# Designing a nanobody against a RelE/ParE family toxin

The target is a type II toxin-antitoxin system RelE/ParE family toxin from Sphingobacteriaceae.

Target sequence: MAQRLIISSAAFDDFDRIIAFNNNRNHSEIYSKKIIKGLFDRFKKLAQNPRLGLRTSQANIYLLIWTDFYIYYKYTDQHSDIIIINVFHQKENI

Starting nanobody, numbered sequentially along the chain: DVQLQESGGGLVQAGGSLRLSCAASGSILSLNRLGWWRQAPGKEREFVARIDSDGSTKLADSVKGRFTISIDSAENTLALQMNRLKPEDTAVYYCFAISEGAYWGQGTQVTVSS

Here is the predicted structure of the unmutated complex.
Amino acid sequence: MAQRLIISSAAFDDFDRIIAFNNNRNHSEIYSKKIIKGLFDRFKKLAQNPRLGLRTSQANIYLLIWTDFYIYYKYTDQHSDIIIINVFHQKENI
Amino acid sequence: DVQLQESGGGLVQAGGSLRLSCAASGSILSLNRLGWWRQAPGKEREFVARIDSDGSTKLADSVKGRFTISIDSAENTLALQMNRLKPEDTAVYYCFAISEGAYWGQGTQVTVSS
């Protein structure tokens, strides 16, 4: 079965925050468009290889680091779905 | 690559209504998140409303109860119904989508006169 990529509502909220912060700071959409495109390219790689990320202390939750971004996702062998939970910039305090 | 085109902006008196539309180059139902942002002169672009593929919506606190976001799948458009408009709503309104990237329209001017 081909893997499904599912992006949670919380992850989309993270995208909105990243976009707004960078657009307002830079007075331009150019950099935030590159970030979102790069994130989606990483998500496609996760769909091809779900175990690319590091295990976290929470069961079935993994961390993929890309540039300055931390991508948290869920994966189980039973469903084979990749669920993007959150994306944070490394300087965000979560 | 998604192309977005807004329409429906214009000049309206305070208390009036406008309906904005956004046409998408592909199927609008294939987009994961759709929304509206606005930018007043000299201010940062700010969130107005969003609608997700599951039909859930969110509106900014400043427009709750006055604005409604919806998808017209038959017309392949995103809509923003704006009621009880205030001068503070004066801005360029941008259609926005997230799919495999972030996409913006070129904006439509809404001017609310007192």

All structures and binding effects described here come from computational prediction, and none has been measured.

## Step 1: E100W and A102E

With E100W and A102E in CDR3, the design ranks far worse than the starting nanobody, which remains the running best. Originally, the binder's Glu100 forms a salt bridge with the target's Lys44, and Ala102 rests against the target's Ile36. The edits remove that charge pair and put a carboxylate beside a hydrophobic side chain. Either could be costly, but the variant cannot be reliably placed on the target, so its contacts are unknown.

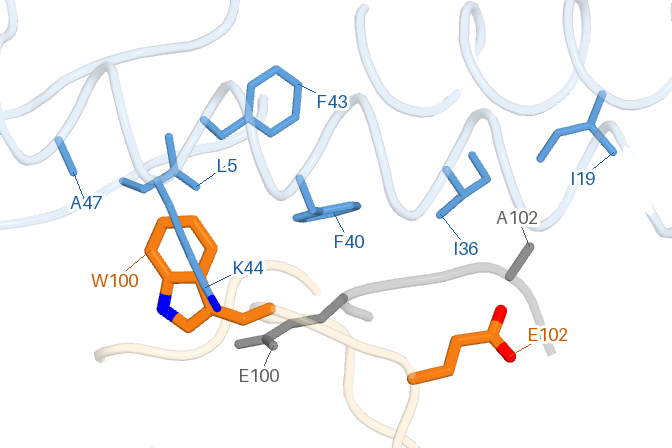
E100W and A102E near target Ile36, Phe40 and Lys44, with old side chains in gray, new ones in orange and target residues in blue. Each close-up shows one of several predicted models, with close polar atoms joined by dashes; the text follows the consensus of the predictions, so the two can differ.

## Step 2: I98H and S99T

Predicted binding is greatly reduced by the CDR3 edits I98H and S99T. Ile98 sits among the target's Phe12, Phe15 and Phe40, while Ser99 only grazes Phe40. The more polar histidine may suit this aromatic cluster poorly, although no dependable complex emerges to support that reading.

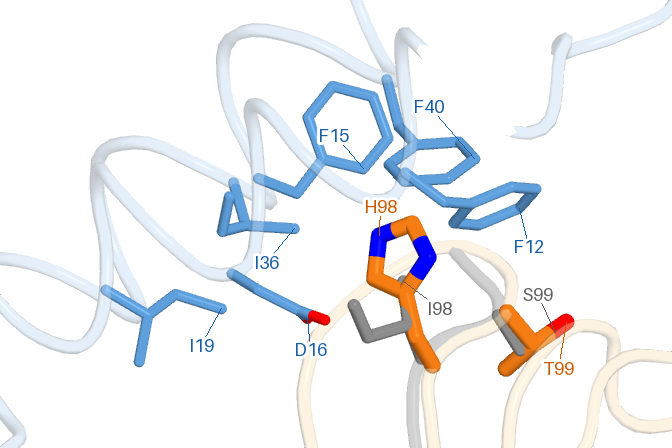
I98H and S99T with target Phe12, Phe15 and Phe40.

## Step 3: N32W and R50Y

Combining N32W in CDR1 with R50Y in CDR2 gives a much worse rank. In the running best, Asn32 touches the target's Phe12 and Arg50 pairs with its Asp13. Tryptophan demands far more room than asparagine, and tyrosine cannot form a salt bridge. With the variant's position unresolved, crowding and lost charge both remain possible causes.

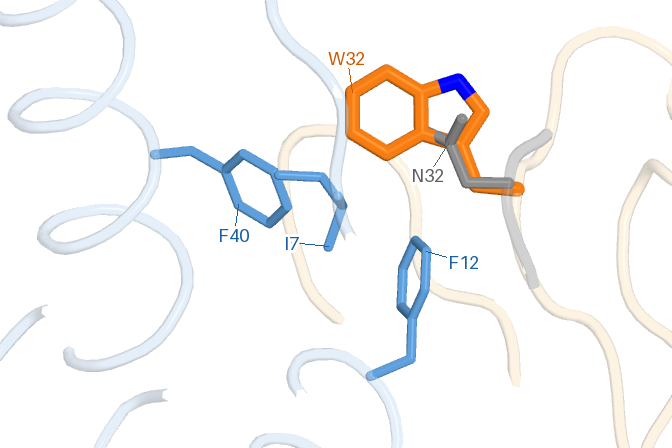
N32W beside target Ile7, Phe12 and Phe40.

## Step 4: R50K, D52N and G101F

A variant carrying R50K, D52N and G101F is predicted to bind far more weakly, and its placement is uncertain. Lysine keeps the charge that Arg50 offers the target's Asp13, though with a different reach. Asp52 in CDR2 just brushes the target's Ser9, as Gly101 in CDR3 does Ile36 and Phe40. Replacing glycine with phenylalanine could crowd the interface or restrict the loop, but its effect is not isolated.

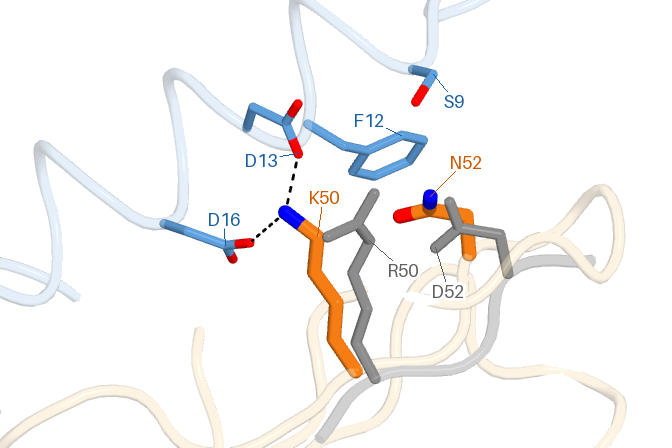
R50K and D52N near target Ser9, Phe12, Asp13 and Asp16.

## Step 5: N32I and D52L

The pair N32I and D52L ranks far below the running best. Ile32 keeps the contact with the target's Phe12 and adds Phe40, while Leu52 also meets Phe12. The target's Asp13 loses its salt bridge with the binder's Arg33 and gains one with Lys58. These contacts do not explain so large a decline, and they show that added hydrophobic contact need not improve a prediction.

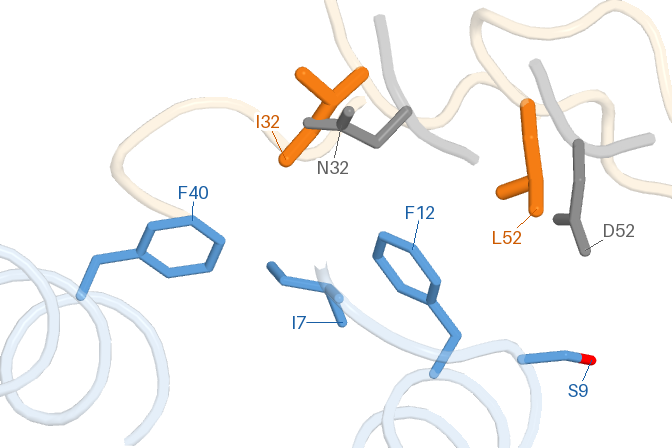
N32I and D52L with target Ile7, Ser9, Phe12 and Phe40.

## Step 6: R33Y, R50Y and E100V

Together, R33Y, R50Y and E100V sharply reduce predicted binding. Arg33 in CDR1 lies against the target's Phe12, hydrogen-bonds to its backbone, and forms salt bridges with Asp13 and Asp16. Arg50 also pairs with Asp13, and Glu100 with Lys44. All the replacements are neutral, so the wholesale loss of complementary charge may be why no convincing complex is found.

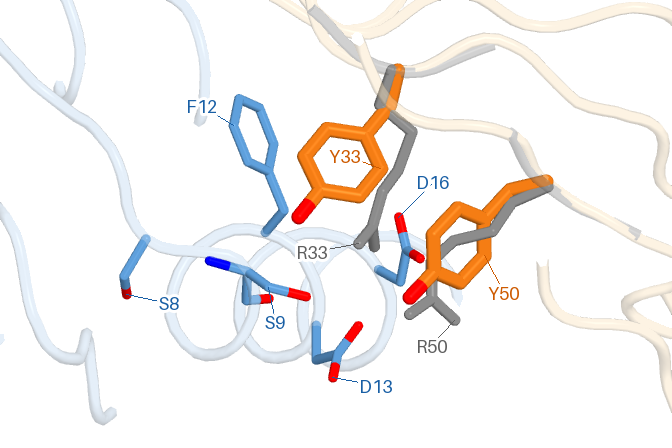
R33Y and R50Y near target Ser9, Phe12, Asp13 and Asp16.

## Step 7: N32D and S99L

The design with N32D and S99L ranks much worse and has no well-defined position on the target. Aspartate brings a negative charge to where Asn32 meets the target's Phe12, and shielding a charge from water is usually costly. Leucine enlarges a residue that hardly reaches the target's Phe40. Their contributions cannot be separated.

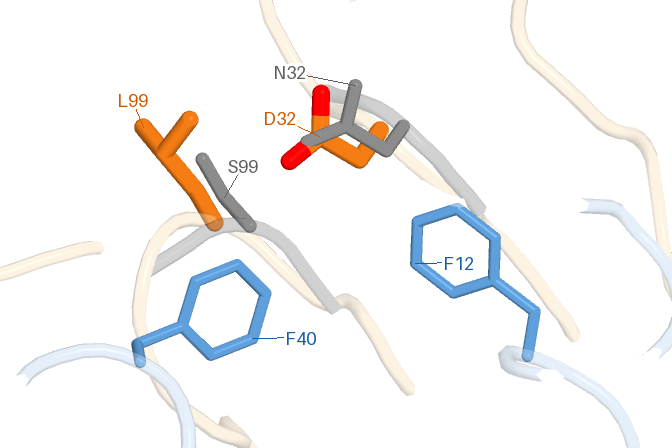
N32D and S99L beside target Phe12 and Phe40.

## Step 8: S99V, E100V and A102F

With S99V, E100V and A102F, predicted binding is again greatly reduced. The edits make CDR3 more hydrophobic, which might seem appropriate near the target's Ile36 and Phe40, but they also remove Glu100's salt bridge to Lys44. The modelled arrangement is too uncertain to show whether Phe102 can occupy Ala102's place against Ile36.

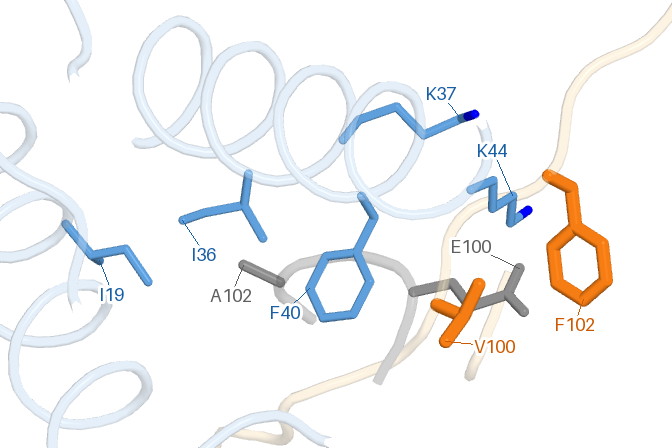
A102F and E100V near target Ile36, Phe40 and Lys44.

## Step 9: R33Y, F96V and G101F

Introducing R33Y, F96V and G101F yields a far worse rank. Tyrosine cannot reproduce Arg33's salt bridges to the target's Asp13 and Asp16. In CDR3, valine shortens the side chain with which Phe96 reaches the target's Ile19, and position 101 loses glycine's flexibility. No trustworthy complex is available to distinguish these effects.

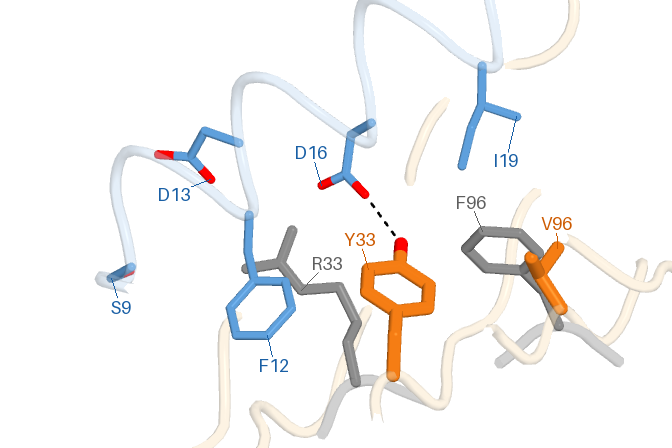
R33Y and F96V with target Phe12, Asp13, Asp16 and Ile19.

## Step 10: R50D, F96L and A102I

The combination of R50D, F96L and A102I is predicted to bind much more weakly, so the starting design is still the running best. Aspartate reverses the charge facing the target's Asp13, plausibly turning attraction into repulsion. The other edits reshape the hydrophobic residues that meet the target's Ile19 and Ile36. The variant's placement is unreliable, leaving its new contacts unknown.

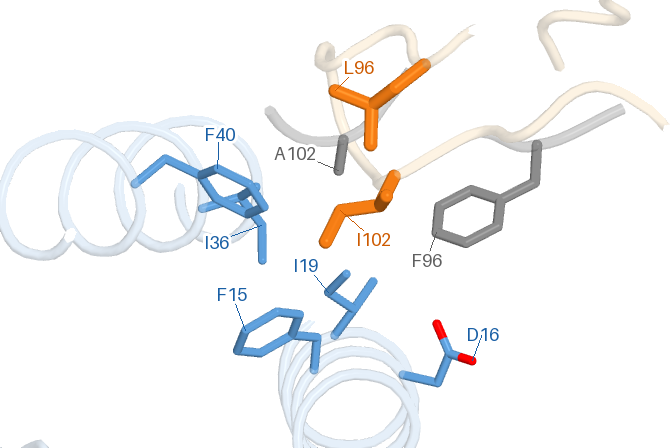
A102I and F96L near target Ile19, Ile36 and Phe40.

## Step 11: D54N, I98Y and A102Y

Predicted binding is improved by D54N, I98Y and A102Y, and all three are carried into the new running best. Tyr98 retains isoleucine's contacts with the target's Phe12, Phe15 and Phe40, adds Ile19 and Ile36, and hydrogen-bonds to the side chain and backbone of Asp16. Where Ala102 reached only Ile36, Tyr102 also lies against Ile19, Ser32 and Lys33. It hydrogen-bonds to Glu29 and, through its own backbone, to Lys33. Position 54 in CDR2 has no persistent contact before or after.

Elsewhere, the binder's Arg33 shifts its hydrogen bonding from the target's Phe12 to Ser9. In the framework, Trp37 loses contact with the target's Ala20, and Glu44 its hydrogen bond to Asn24. The tyrosines probably outweigh these losses by covering hydrophobic surface while bonding to polar neighbours, although no edit is tested alone.

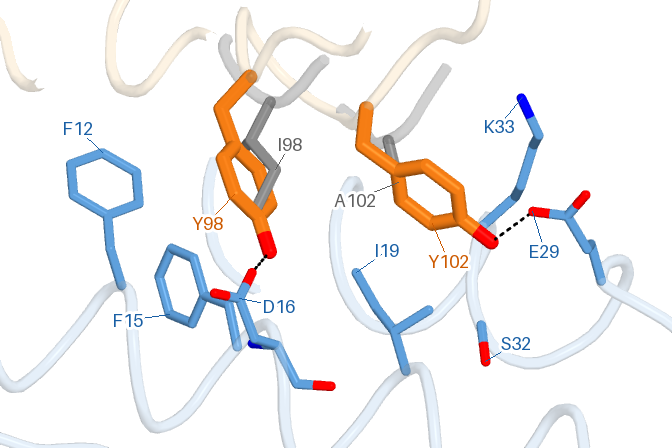
I98Y and A102Y with target Phe12, Phe15, Asp16, Ile19, Glu29, Ser32 and Lys33.

## Step 12: R50L and Y102F

Against the new running best, R50L with Y102F ranks far worse and gives no credible complex. Phenylalanine keeps Tyr102's ring but lacks the hydroxyl available for bonding to the target's Glu29. Arg50 now only skims the target's Ser9 and Asp13, yet leucine still removes a positive charge near an acidic patch. The decline therefore cannot be assigned to the hydroxyl alone.

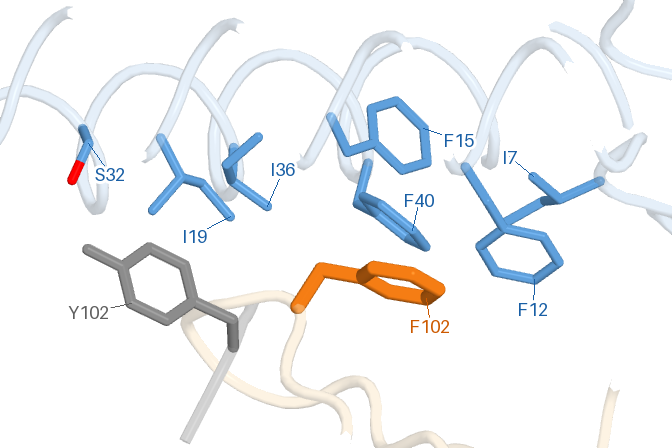
Y102F with target Ile19, Ser32, Ile36 and Phe40.

## Step 13: N32S and Y102Q

The edits N32S and Y102Q greatly reduce predicted binding. The binder's Ser32 still touches the target's Phe12. Gln102 reaches the target's Ile19 and Lys33 and hydrogen-bonds to its Ser32, but loses Ile36 and the hydrogen bonds to Glu29 and Lys33. The framework's Trp104 also loses a hydrogen bond to Glu29. Contacts gained by the binder's Trp37, Glu44 and Phe96 apparently do not compensate, suggesting that the ring's broad coverage matters.

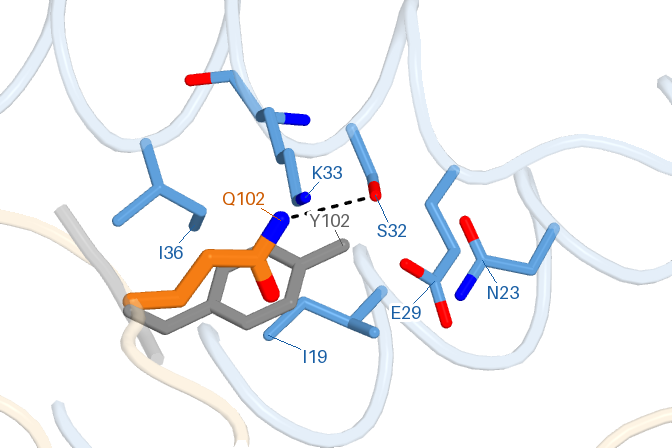
Y102Q among target Ile19, Glu29, Ser32, Lys33 and Ile36.

## Step 14: L34I and S99Y

With L34I in CDR1 and S99Y in CDR3, the design ranks better and becomes the running best. Neither position makes a lasting target contact before or after. Elsewhere, the binder's Asn32 gains contact with the target's Phe40, and Trp37 with Asp16, while Arg33 loses a hydrogen bond to Ser9 and Glu100 leaves Phe40. An indirect effect on loop shape is possible, but the contacts offer no clear explanation.

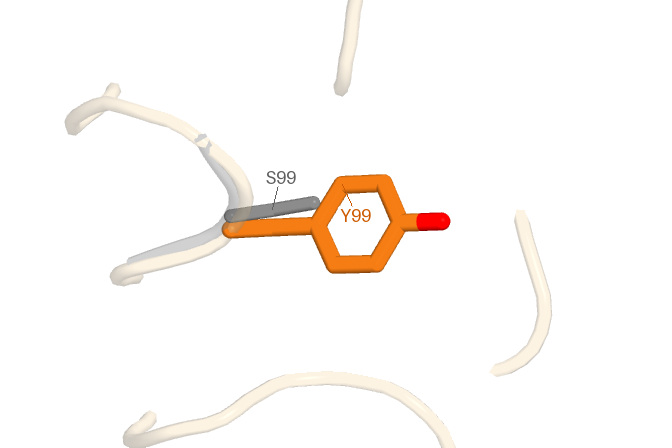
S99Y, with no target residue close enough to be drawn.

## Step 15: R33A and D52S

The nanobody with R33A and D52S is predicted to bind more tightly, and both edits are carried forward. Ala33 stays against the target's Phe12 but gives up arginine's salt bridges to Asp13 and Asp16 and its hydrogen bond to the Ser9 backbone. Ser52 trades aspartate's hydrogen bond to Ser9 for contact with Phe12. The binder's Asn32 gains contact with Ile7, Trp37 with Ala20, and Arg50 with Phe12.

Arg50 now forms salt bridges with both target aspartates, so their charges still have a partner. Smaller side chains may let the binder settle around Phe12. This would also fit the poor results with Tyr33 and Leu52, though those came with other edits.

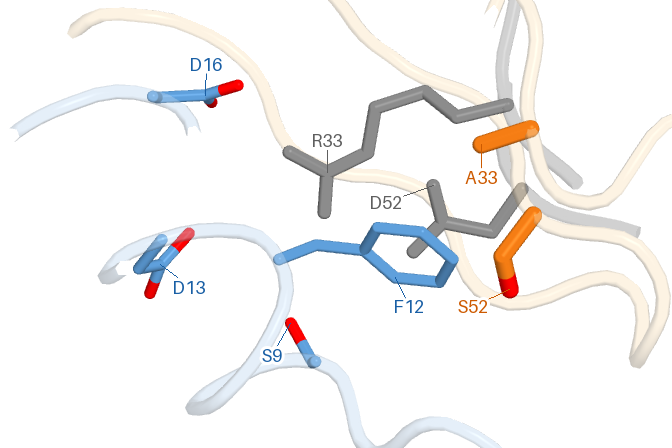
R33A and D52S near target Ser9, Phe12, Asp13 and Asp16.

## Step 16: N32V, Y98L and Y102E

Adding N32V, Y98L and Y102E makes the design rank worse than the running best. Val32 keeps the target's Phe12 and Phe40 but loses Ile7. Leu98 retains only Phe12 and Phe15, giving up Ile19, Ile36, Phe40 and the hydrogen bonds to Asp16. Glu102 preserves much of tyrosine's coverage and its current hydrogen bond to the target's Ser32, but not those to Asn23 and Lys33. Although the binder's Trp37 and Trp104 gain contact with Ile19, the smaller footprint and lost hydrogen bonds plausibly explain the decline.

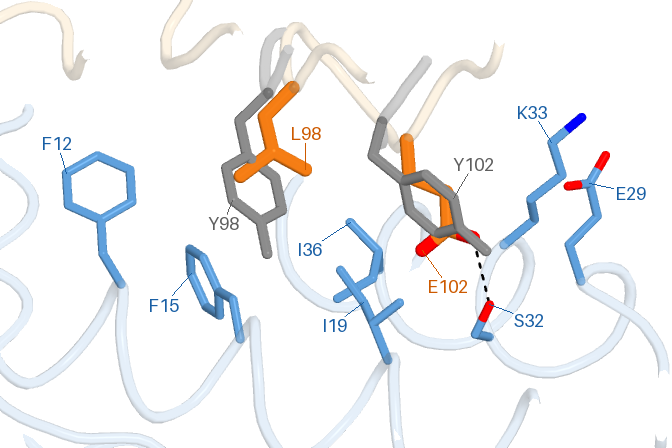
Y102E and Y98L with target Phe12, Phe15, Ile19, Ser32, Lys33 and Ile36.

## Step 17: N32V, Y98D and Y102L

Predicted binding is greatly reduced with N32V, Y98D and Y102L, and no reliable complex is obtained. Aspartate would put a negative charge in the target's aromatic cluster, close to Asp16, while Leu102 has no side-chain group for hydrogen bonding. Because step 16 also contains N32V, the steeper decline points to the choices at 98 and 102, without separating them.

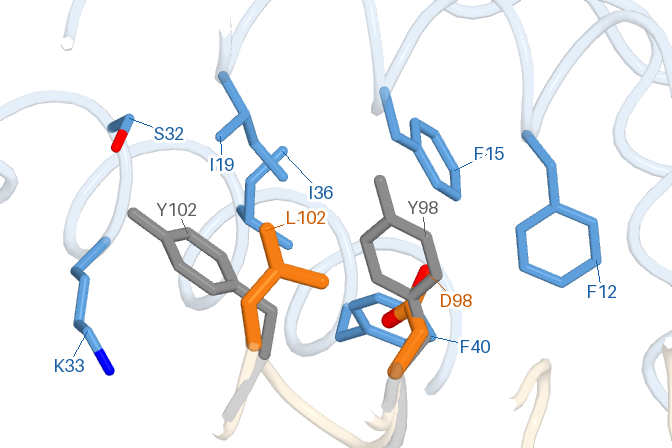
Y98D and Y102L near target Phe12, Phe15, Ile19, Ile36 and Phe40.

## Step 18: R50Y, G101M and Y102K

The variant with R50Y, G101M and Y102K ranks far worse, leaving the running best unchanged. Tyrosine removes Arg50's salt bridges to the target's Asp13 and Asp16. Methionine adds bulk where Gly101 lightly touches Ile36, Lys37 and Phe40, and lysine replaces Tyr102's ring with a positive charge near the target's Lys33. Any of these could contribute, but the variant's placement is too doubtful to tell.

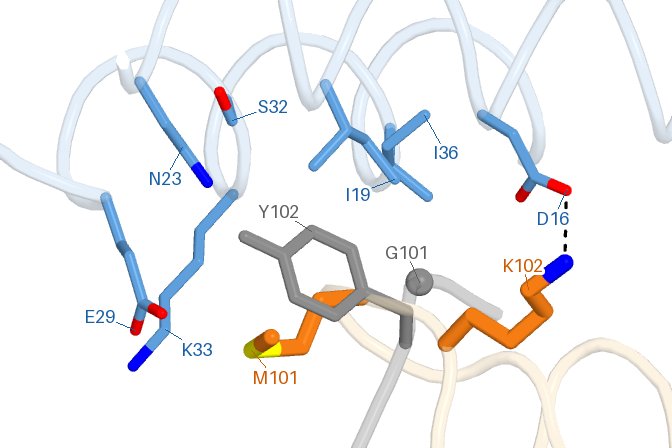
Y102K and G101M near target Ile19, Asn23, Ser32, Lys33 and Ile36.

## The resulting design

The best design overall comes from step 15 and carries R33A, L34I, D52S, D54N, I98Y, S99Y and A102Y. It ranks far better than the starting nanobody, and its interface is predicted with confidence.

Final sequence: DVQLQESGGGLVQAGGSLRLSCAASGSILSLNAIGWWRQAPGKEREFVARISSNGSTKLADSVKGRFTISIDSAENTLALQMNRLKPEDTAVYYCFAYYEGYYWGQGTQVTVSS

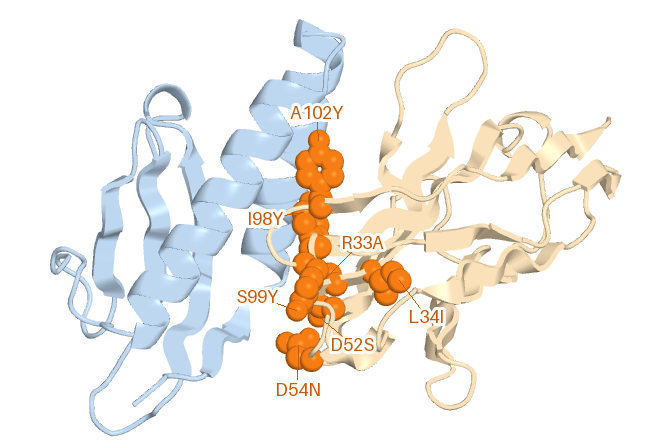
The final complex, with the target in pale blue, the binder in pale orange and side chains that differ from the start as orange spheres.

## What this target wants from a binder

The predictions favor tyrosines at binder positions 98 and 102, which combine broad contact with hydrogen bonding on a largely helical target surface. Tyr98 covers the target's Phe12, Phe15, Ile19, Ile36 and Phe40 and bonds to Asp16. Tyr102 extends along Ile19 and Ile36 and bonds to Asn23, Ser32 and Lys33.

Around the target's Phe12, the favored binder residues are compact: Asn32, Ala33 and Ser52. Complementary charges flank the hydrophobic centre, with the binder's Arg50 facing Asp13 and Asp16, Lys58 facing Asp13, and Glu100 facing Lys44. Phe96 covers the target's Ile19, and the framework's Trp37, Glu44, Phe47 and Trp104 complete the interface. Ile34, Asn54 and Tyr99 accompany improvements without a steady target contact.

The predictions disfavor designs that replace either interface tyrosine, Arg50 or Glu100, enlarge Gly101, or put bulky residues at 32, 33 or 52. Because every step combines edits, these preferences are inferred from combinations, and the contribution of each residue remains uncertain.